Researcher: The target is the putative HTH-type transcriptional regulator YbaQ from Acetobacteraceae: MPRDRHRCPTHPGELLRLDVIPAGFKETSEIAQAPGISCPHLHEILATRKPITPELAERLGQLLGNGPDLWIRMQAAHDDWQAAHPGIP

The starting binder is this antibody Fv: VH: QVQLVQSGAEVKKPGSSVKVSCKVSGGSDDYDAINWVRQAPGQGLEWMGRILIDYEYQNYAQKFQGRVTITADESTSTAYMELSSLRSEDTAVYYCARILAFTPEDIWGQGTMVTVSS VL: DIQMTQSPSSLSASVGDRVTITCQASQDRGIPLNWYQHKPGKAPNLLISDGSGLQTGVPSRFSGSGSGTHFTFTISSLQPEDIATYYCQHDGFIFPSTFGQGTKLEIK

Backbone model:
Amino acid sequence: MPRDRHRCPTHPGELLRLDVIPAGFKETSEIAQAPGISCPHLHEILATRKPITPELAERLGQLLGNGPDLWIRMQAAHDDWQAAHPGIP
Amino acid sequence: QVQLVQSGAEVKKPGSSVKVSCKVSGGSDDYDAINWVRQAPGQGLEWMGRILIDYEYQNYAQKFQGRVTITADESTSTAYMELSSLRSEDTAVYYCARILAFTPEDIWGQGTMVTVSS
Amino acid sequence: DIQMTQSPSSLSASVGDRVTITCQASQDRGIPLNWYQHKPGKAPNLLISDGSGLQTGVPSRFSGSGSGTHFTFTISSLQPEDIATYYCQHDGFIFPSTFGQGTKLEIK
Repeated sequence: MPRDRHRCPTHPGELLRLDVIPAGFKETSEIAQAPGISCPHLHEILATRKPITPELAERLGQLLGNGPDLWIRMQAAHDDWQAAHPGIP
Repeated sequence: QVQLVQSGAEVKKPGSSVKVSCKVSGGSDDYDAINWVRQAPGQGLEWMGRILIDYEYQNYAQKFQGRVTITADESTSTAYMELSSLRSEDTAVYYCARILAFTPEDIWGQGTMVTVSS
Repeated sequence: DIQMTQSPSSLSASVGDRVTITCQASQDRGIPLNWYQHKPGKAPNLLISDGSGLQTGVPSRFSGSGSGTHFTFTISSLQPEDIATYYCQHDGFIFPSTFGQGTKLEIK
């Protein structure tokens, strides 16, 4: 049986905030140096208000050595749940 | 009320493999990950690896890289840990533990004794 | 993988004593450090999450503090039921986790 989720999957920005940034980045500006992302934009991602884009997923995967797929899949799972549950934050 | 129920004790010969199961029951299917931890007799806890259930993503302690494979079957809410090329020092109790919403969780399986002997 | 070094490896103390266990990480990862209690025949039990977060149902005599690479776990007044082995754990989701080697606590 496929998993029967009734809780919104964790946004990948939350994983970035909780796991990645503490692990080696003292300032959010270090991640924001990726092409095309400002510090305010990064803060919106960490606050789960904006998605991790495929470009950022690629940069994070390269930086951390785990590839882009986790970031892309987490964002997709979050977005798919939101689309299936309109009106639930 | 959530419980993690592990498969029974196993006795294995050196060089073989063991696959331990961990079924999540009695609760919602909202967990994010399963950790695997072992303890050999007289030794400390040793983290082996984890699987992030929905994302085809595993990571492993360097010591076990290449010998451990962690998988999950979502249809049965069961995670598996397979350890290959067994040695006597792999004799241990193996535990699974669930992670909910990417927070530490104090819900563990009962442990599975694996004995590796000639 | 981060190495976690606990001190001491074993400890004998009397009921009522203040007990202190330290944990040192090989690098500053800035991510949560947890403290576990492990009694023979039982699964490990999470006491302290994220350096100082006392888990529900855990007596207030247990506490944790520290940051960076140096962390401290304290039992303010040792009780007989606190006989166990205590572990620090460097926690993570995309990075491997690591337990310290443990501190075996005995009553004199």

Where does it sit?

Modeller: Acidic residues in CDR-H1 and CDR-H2 face target Arg3, Arg5 and Arg7, and CDR-H2 also covers the helix bearing Leu70, Arg73 and Met74. CDR-H3 reaches Thr10 and Leu15, while the light chain lies along Leu15 to Ala23. Numbering is sequential along each chain; I label binder residues heavy or light, and the rest are the target's. Every structure here is computed, and every verdict on binding comes from a prediction, not a measurement.

Researcher: Each candidate builds on the incumbent, the best design so far. What comes of heavy E56L and Y57W with light G51A and G92A?

Modeller: Computed binding goes up, and all four replacements carry forward. Heavy Leu56 trades a salt bridge with Arg73 for a hydrogen bond from its own backbone, while heavy Trp57 lays a larger ring against the same Asn66 and Leu70. Neither light alanine makes much contact. The pose also shifts, so no single replacement can take the credit.

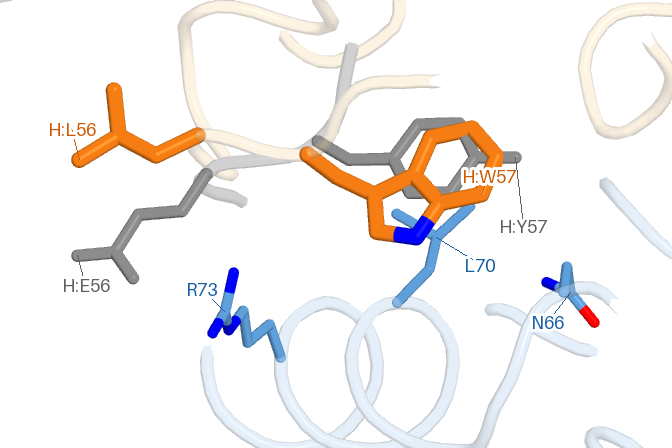
Heavy Y57W and E56L, old side chains gray and new orange, with target Asn66, Leu70 and Arg73 in blue. Throughout, dashed lines are the polar contacts of just the one model drawn; the description keeps to bonds found in a majority of the models.

Researcher: What about heavy Y31E, in CDR-H1?

Modeller: It sends computed binding up and joins the incumbent. The tyrosine only rests against Thr10; glutamate keeps that contact and hydrogen-bonds to both its side chain and backbone. Those bonds plausibly anchor the loop, whose neighbouring contacts also rearrange.

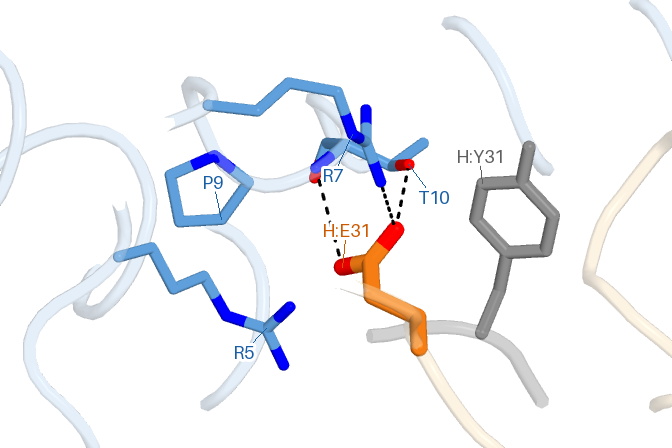
Heavy Y31E with target Arg5, Arg7, Pro9 and Thr10.

Researcher: And heavy Y55F and W57M with light I31M and I94V?

Modeller: Computed binding goes down sharply. Light Met31 loses the backbone hydrogen bond with Pro22, and light Val94 meets Leu15 and Trp71 instead of Val20, Leu64 and Asn66. Heavy Met57 leaves Asn66, while heavy Phe55 and Leu52 both leave Leu70. Several patches change together, so the blame cannot be assigned.

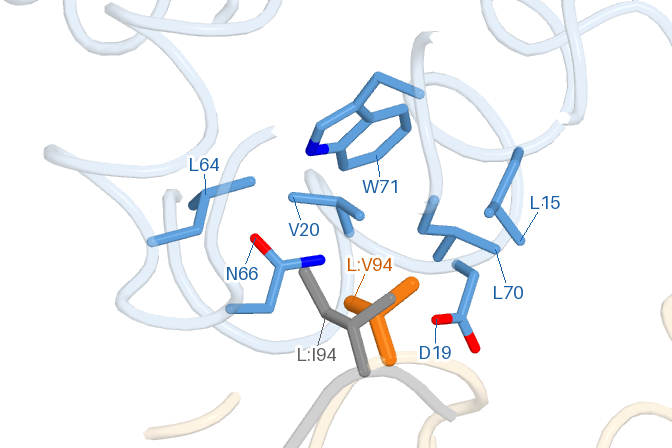
Light I94V with target Leu15, Val20, Leu64, Asn66 and Trp71.

Researcher: How does light P32L fare, in CDR-L1?

Modeller: Computed binding holds level, so the incumbent stays. Leucine keeps proline's contacts with Pro22 and Ala23 and reaches Asp19, but a hydrocarbon probably has little to offer a carboxylate.

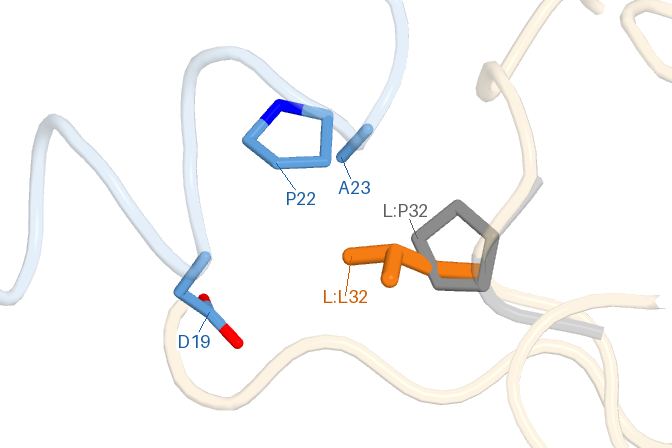
Light P32L beside target Asp19, Pro22 and Ala23.

Researcher: Suppose the candidate has heavy D29T, D30E and F102N, plus light F95L.

Modeller: There is no real change in computed binding, and none is kept. The three heavy positions lose nearly all contact, while light Leu95 leaves Ala23, keeps Phe25 and adds Gly65 and Asn66. Gains may offset losses, though the contacts hardly explain the tie.

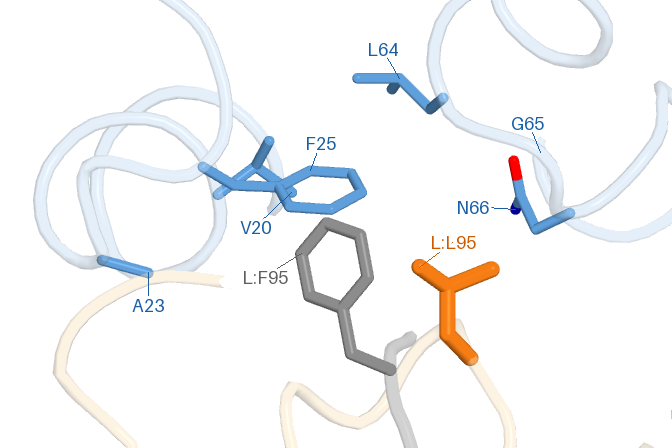
Light F95L with target Ala23, Phe25, Gly65 and Asn66.

Researcher: What does heavy L52V do, in CDR-H2?

Modeller: It takes computed binding down. Leucine touches Leu70, whereas valine has no stable partner, apparently being too short to reach this hydrophobic spot.

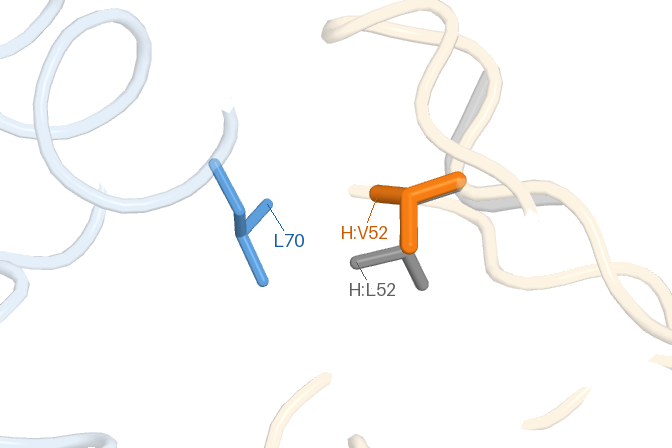
Heavy L52V with target Leu70.

Researcher: And light I94Q, in CDR-L3?

Modeller: Computed binding goes down. Isoleucine nestles against Val20, Leu64 and Asn66, and glutamine retains only Val20. A polar amide seems poorly suited to this largely nonpolar patch.

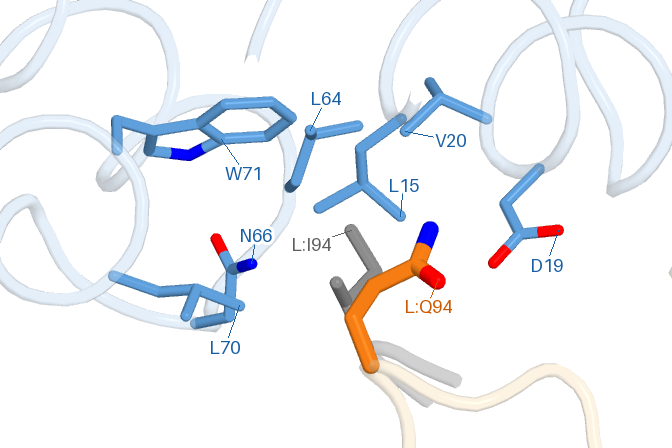
Light I94Q with target Val20, Leu64 and Asn66.

Researcher: What happens with heavy Y55M?

Modeller: Down goes computed binding, although methionine keeps tyrosine's contacts with Leu70, Arg73 and Met74 and its backbone hydrogen bond. Nearby, heavy Leu52 loses Leu70, so the tyrosine may help hold CDR-H2 against the helix.

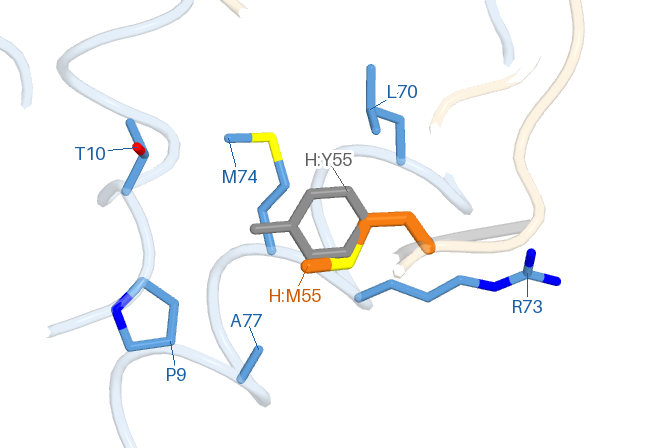
Heavy Y55M with target Leu70, Arg73 and Met74.

Researcher: How about heavy D29Y?

Modeller: With that replacement, computed binding goes down. The aspartate hydrogen-bonds to the backbone of His6 and, through its own backbone, to Arg5; tyrosine merely grazes Arg3. A small hydrogen-bond acceptor probably fits this basic stretch better than a bulky ring.

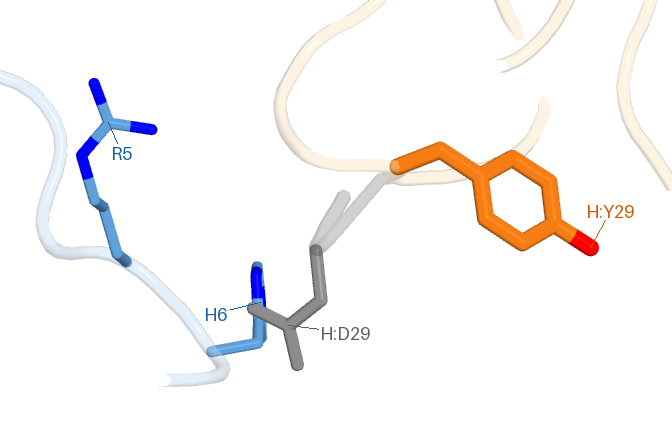
Heavy D29Y with target Arg5 and His6.

Researcher: And heavy F102L, in CDR-H3?

Modeller: Computed binding is essentially unchanged, and phenylalanine stays. Leucine still meets Thr10 and Leu18, exchanging Leu15 for Glu14, which suggests that the ring is dispensable.

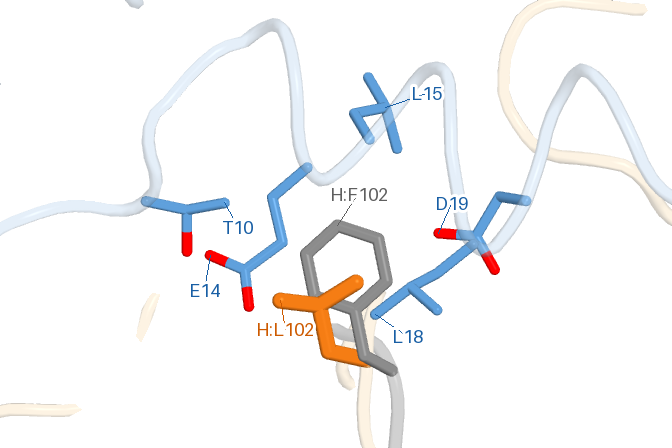
Heavy F102L with target Thr10, Glu14, Leu15 and Leu18.

Researcher: What does light P32K give?

Modeller: Computed binding goes up, making this candidate the incumbent. Lysine touches Pro22 and Ala23 as proline does, and light Ile31 gains packing against Pro22. Since leucine brings no gain here, positive charge near Asp19 may matter, although no salt bridge appears.

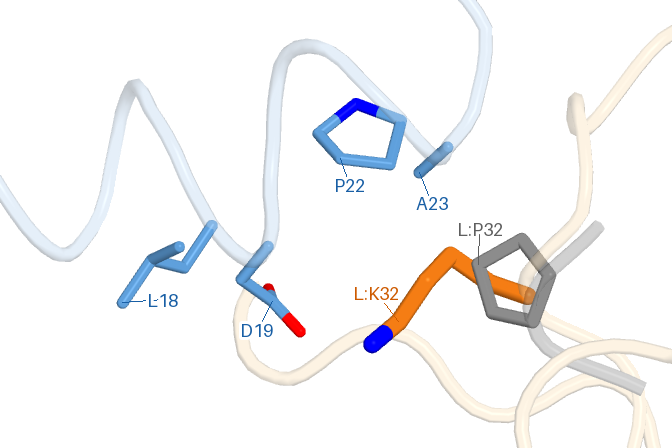
Light P32K beside target Asp19, Pro22 and Ala23.

Researcher: Consider heavy D30E and E31S with light G30N and F93H.

Modeller: Together they bring computed binding down. Heavy Glu30 keeps the salt bridge to Arg7, but heavy Ser31 loses the bonds to Thr10, and CDR-L1 loses its backbone pairing with Pro22 and Ala23. Those losses may outweigh the hydrogen bond that light His93 adds to Asp19.

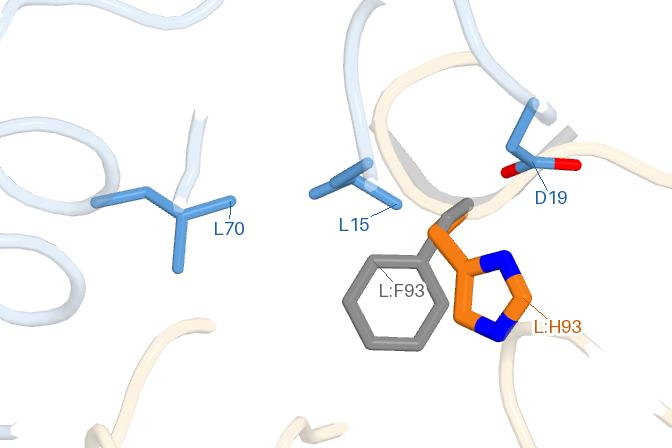
Light F93H with target Leu15, Asp19 and Leu70.

Researcher: And light F93Y alone?

Modeller: That leaves computed binding about where it is, and the incumbent stands. Tyrosine preserves the packing and backbone hydrogen bond to Asp19 and adds contact with Leu15, but its hydroxyl finds no evident partner.

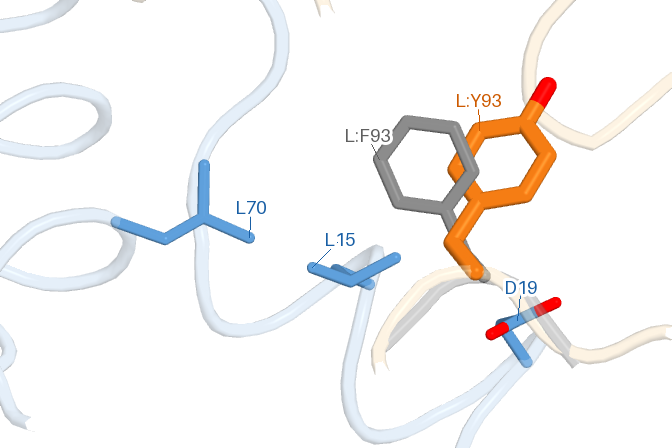
Light F93Y with target Leu15, Asp19 and Leu70.

Researcher: What follows from heavy Y55G?

Modeller: Computed binding goes down. Glycine gives up Leu70, Arg73 and Met74, and heavy Leu52 again loses Leu70. New salt bridges from CDR-H1 apparently cannot make up for the missing ring.

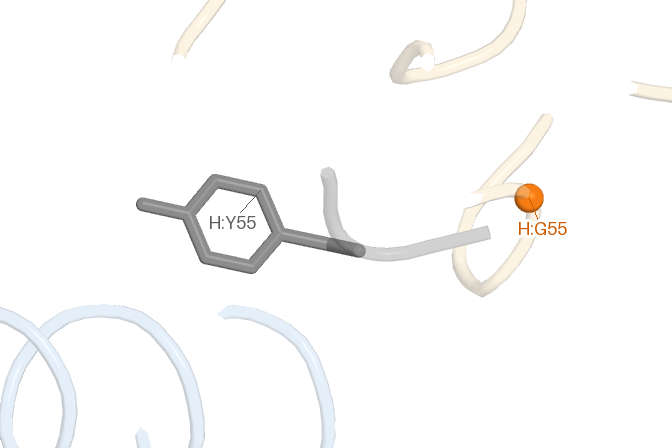
Heavy Y55G, with the old binder laid onto the new pose and no target residue close enough to draw.

Researcher: Take heavy D29T, D30Q and D54W with light K32N.

Modeller: This combination moves computed binding down. Heavy Thr29 disengages, and heavy Gln30 and Trp54 still touch the target but forfeit the salt bridges to Arg3, Arg5 and Arg7. Light Asn32 bonds to the backbone of Ala23 but leaves Pro22. Removing three acids opposite an arginine-rich segment is a likely cause, though it is not isolated.

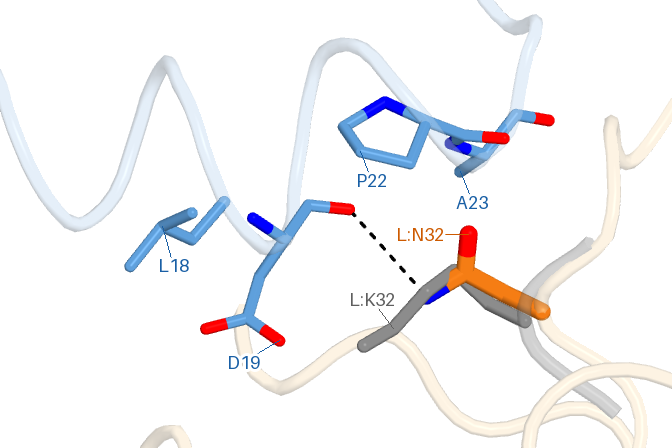
Light K32N with target Asp19, Pro22 and Ala23.

Researcher: What of heavy W57F and I99S with light R29I and I31D?

Modeller: Computed binding goes down here too. Light Asp31 loses isoleucine's packing and backbone bond with Pro22, the clearest local change. Heavy Phe57 keeps Asn66 and Leu70, light position 29 remains peripheral, and heavy position 99 makes no lasting contact either way, though any could contribute.

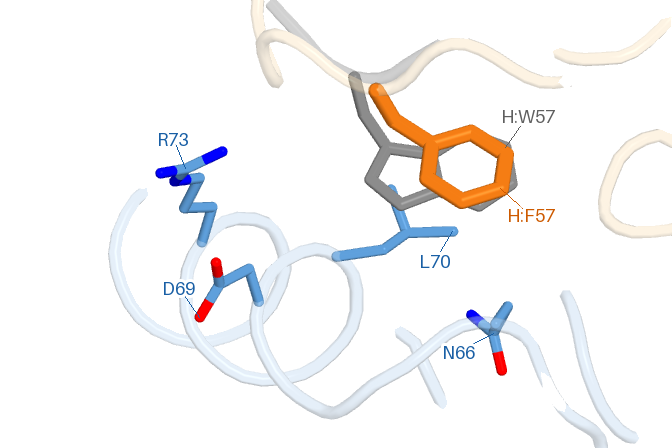
Heavy W57F with target Asn66, Asp69, Leu70 and Arg73.

Researcher: And light K32R?

Modeller: Computed binding holds steady, so lysine stays. Arginine keeps Pro22 and Ala23 and adds a salt bridge and hydrogen bond to Asp19. Perhaps the cost of shedding water and immobilising the side chain cancels their benefit.

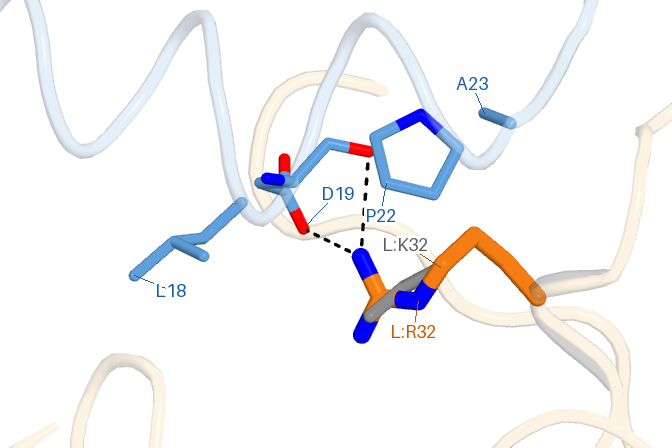
Light K32R with target Asp19, Pro22 and Ala23.

Researcher: Which design is best overall?

Modeller: It carries heavy Y31E, E56L and Y57W with light P32K, G51A and G92A, and its computed binding is far above the start: VH: QVQLVQSGAEVKKPGSSVKVSCKVSGGSDDEDAINWVRQAPGQGLEWMGRILIDYLWQNYAQKFQGRVTITADESTSTAYMELSSLRSEDTAVYYCARILAFTPEDIWGQGTMVTVSS VL: DIQMTQSPSSLSASVGDRVTITCQASQDRGIKLNWYQHKPGKAPNLLISDASGLQTGVPSRFSGSGSGTHFTFTISSLQPEDIATYYCQHDAFIFPSTFGQGTKLEIK

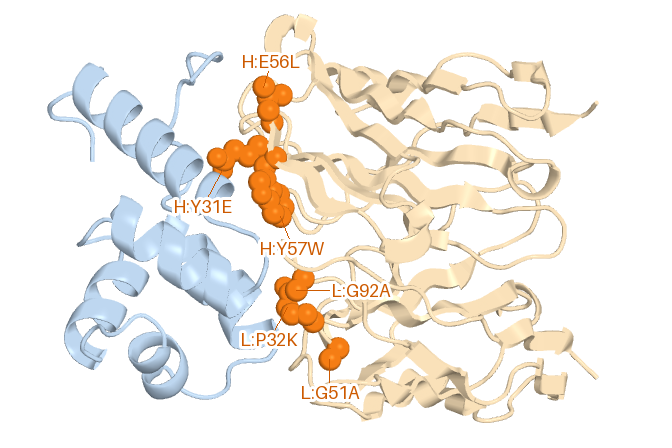
The final complex, target pale blue and binder pale orange, with side chains that differ from the start as orange spheres.

Researcher: So what does this target want from a binder?

Modeller: The predictions favor acids along its basic N-terminal stretch: heavy Asp29 at His6, heavy Asp30 and Asp54 at the arginines, and heavy Glu31 at Thr10. Around Leu70 they favor sizeable hydrophobic or aromatic side chains, namely heavy Leu52 and Tyr55, with heavy Trp57 supported only as part of a group. Light Ile94 supplies nonpolar packing at Val20 and Leu64, while CDR-L1 does best with its backbone paired to Pro22 and Ala23 and lysine or arginine at light position 32.

Heavy position 102 tolerates leucine, and light position 93 tyrosine. The predictions argue against shortening heavy Leu52, removing the ring of heavy Tyr55, putting a bulky ring at heavy position 29 or making light position 94 polar.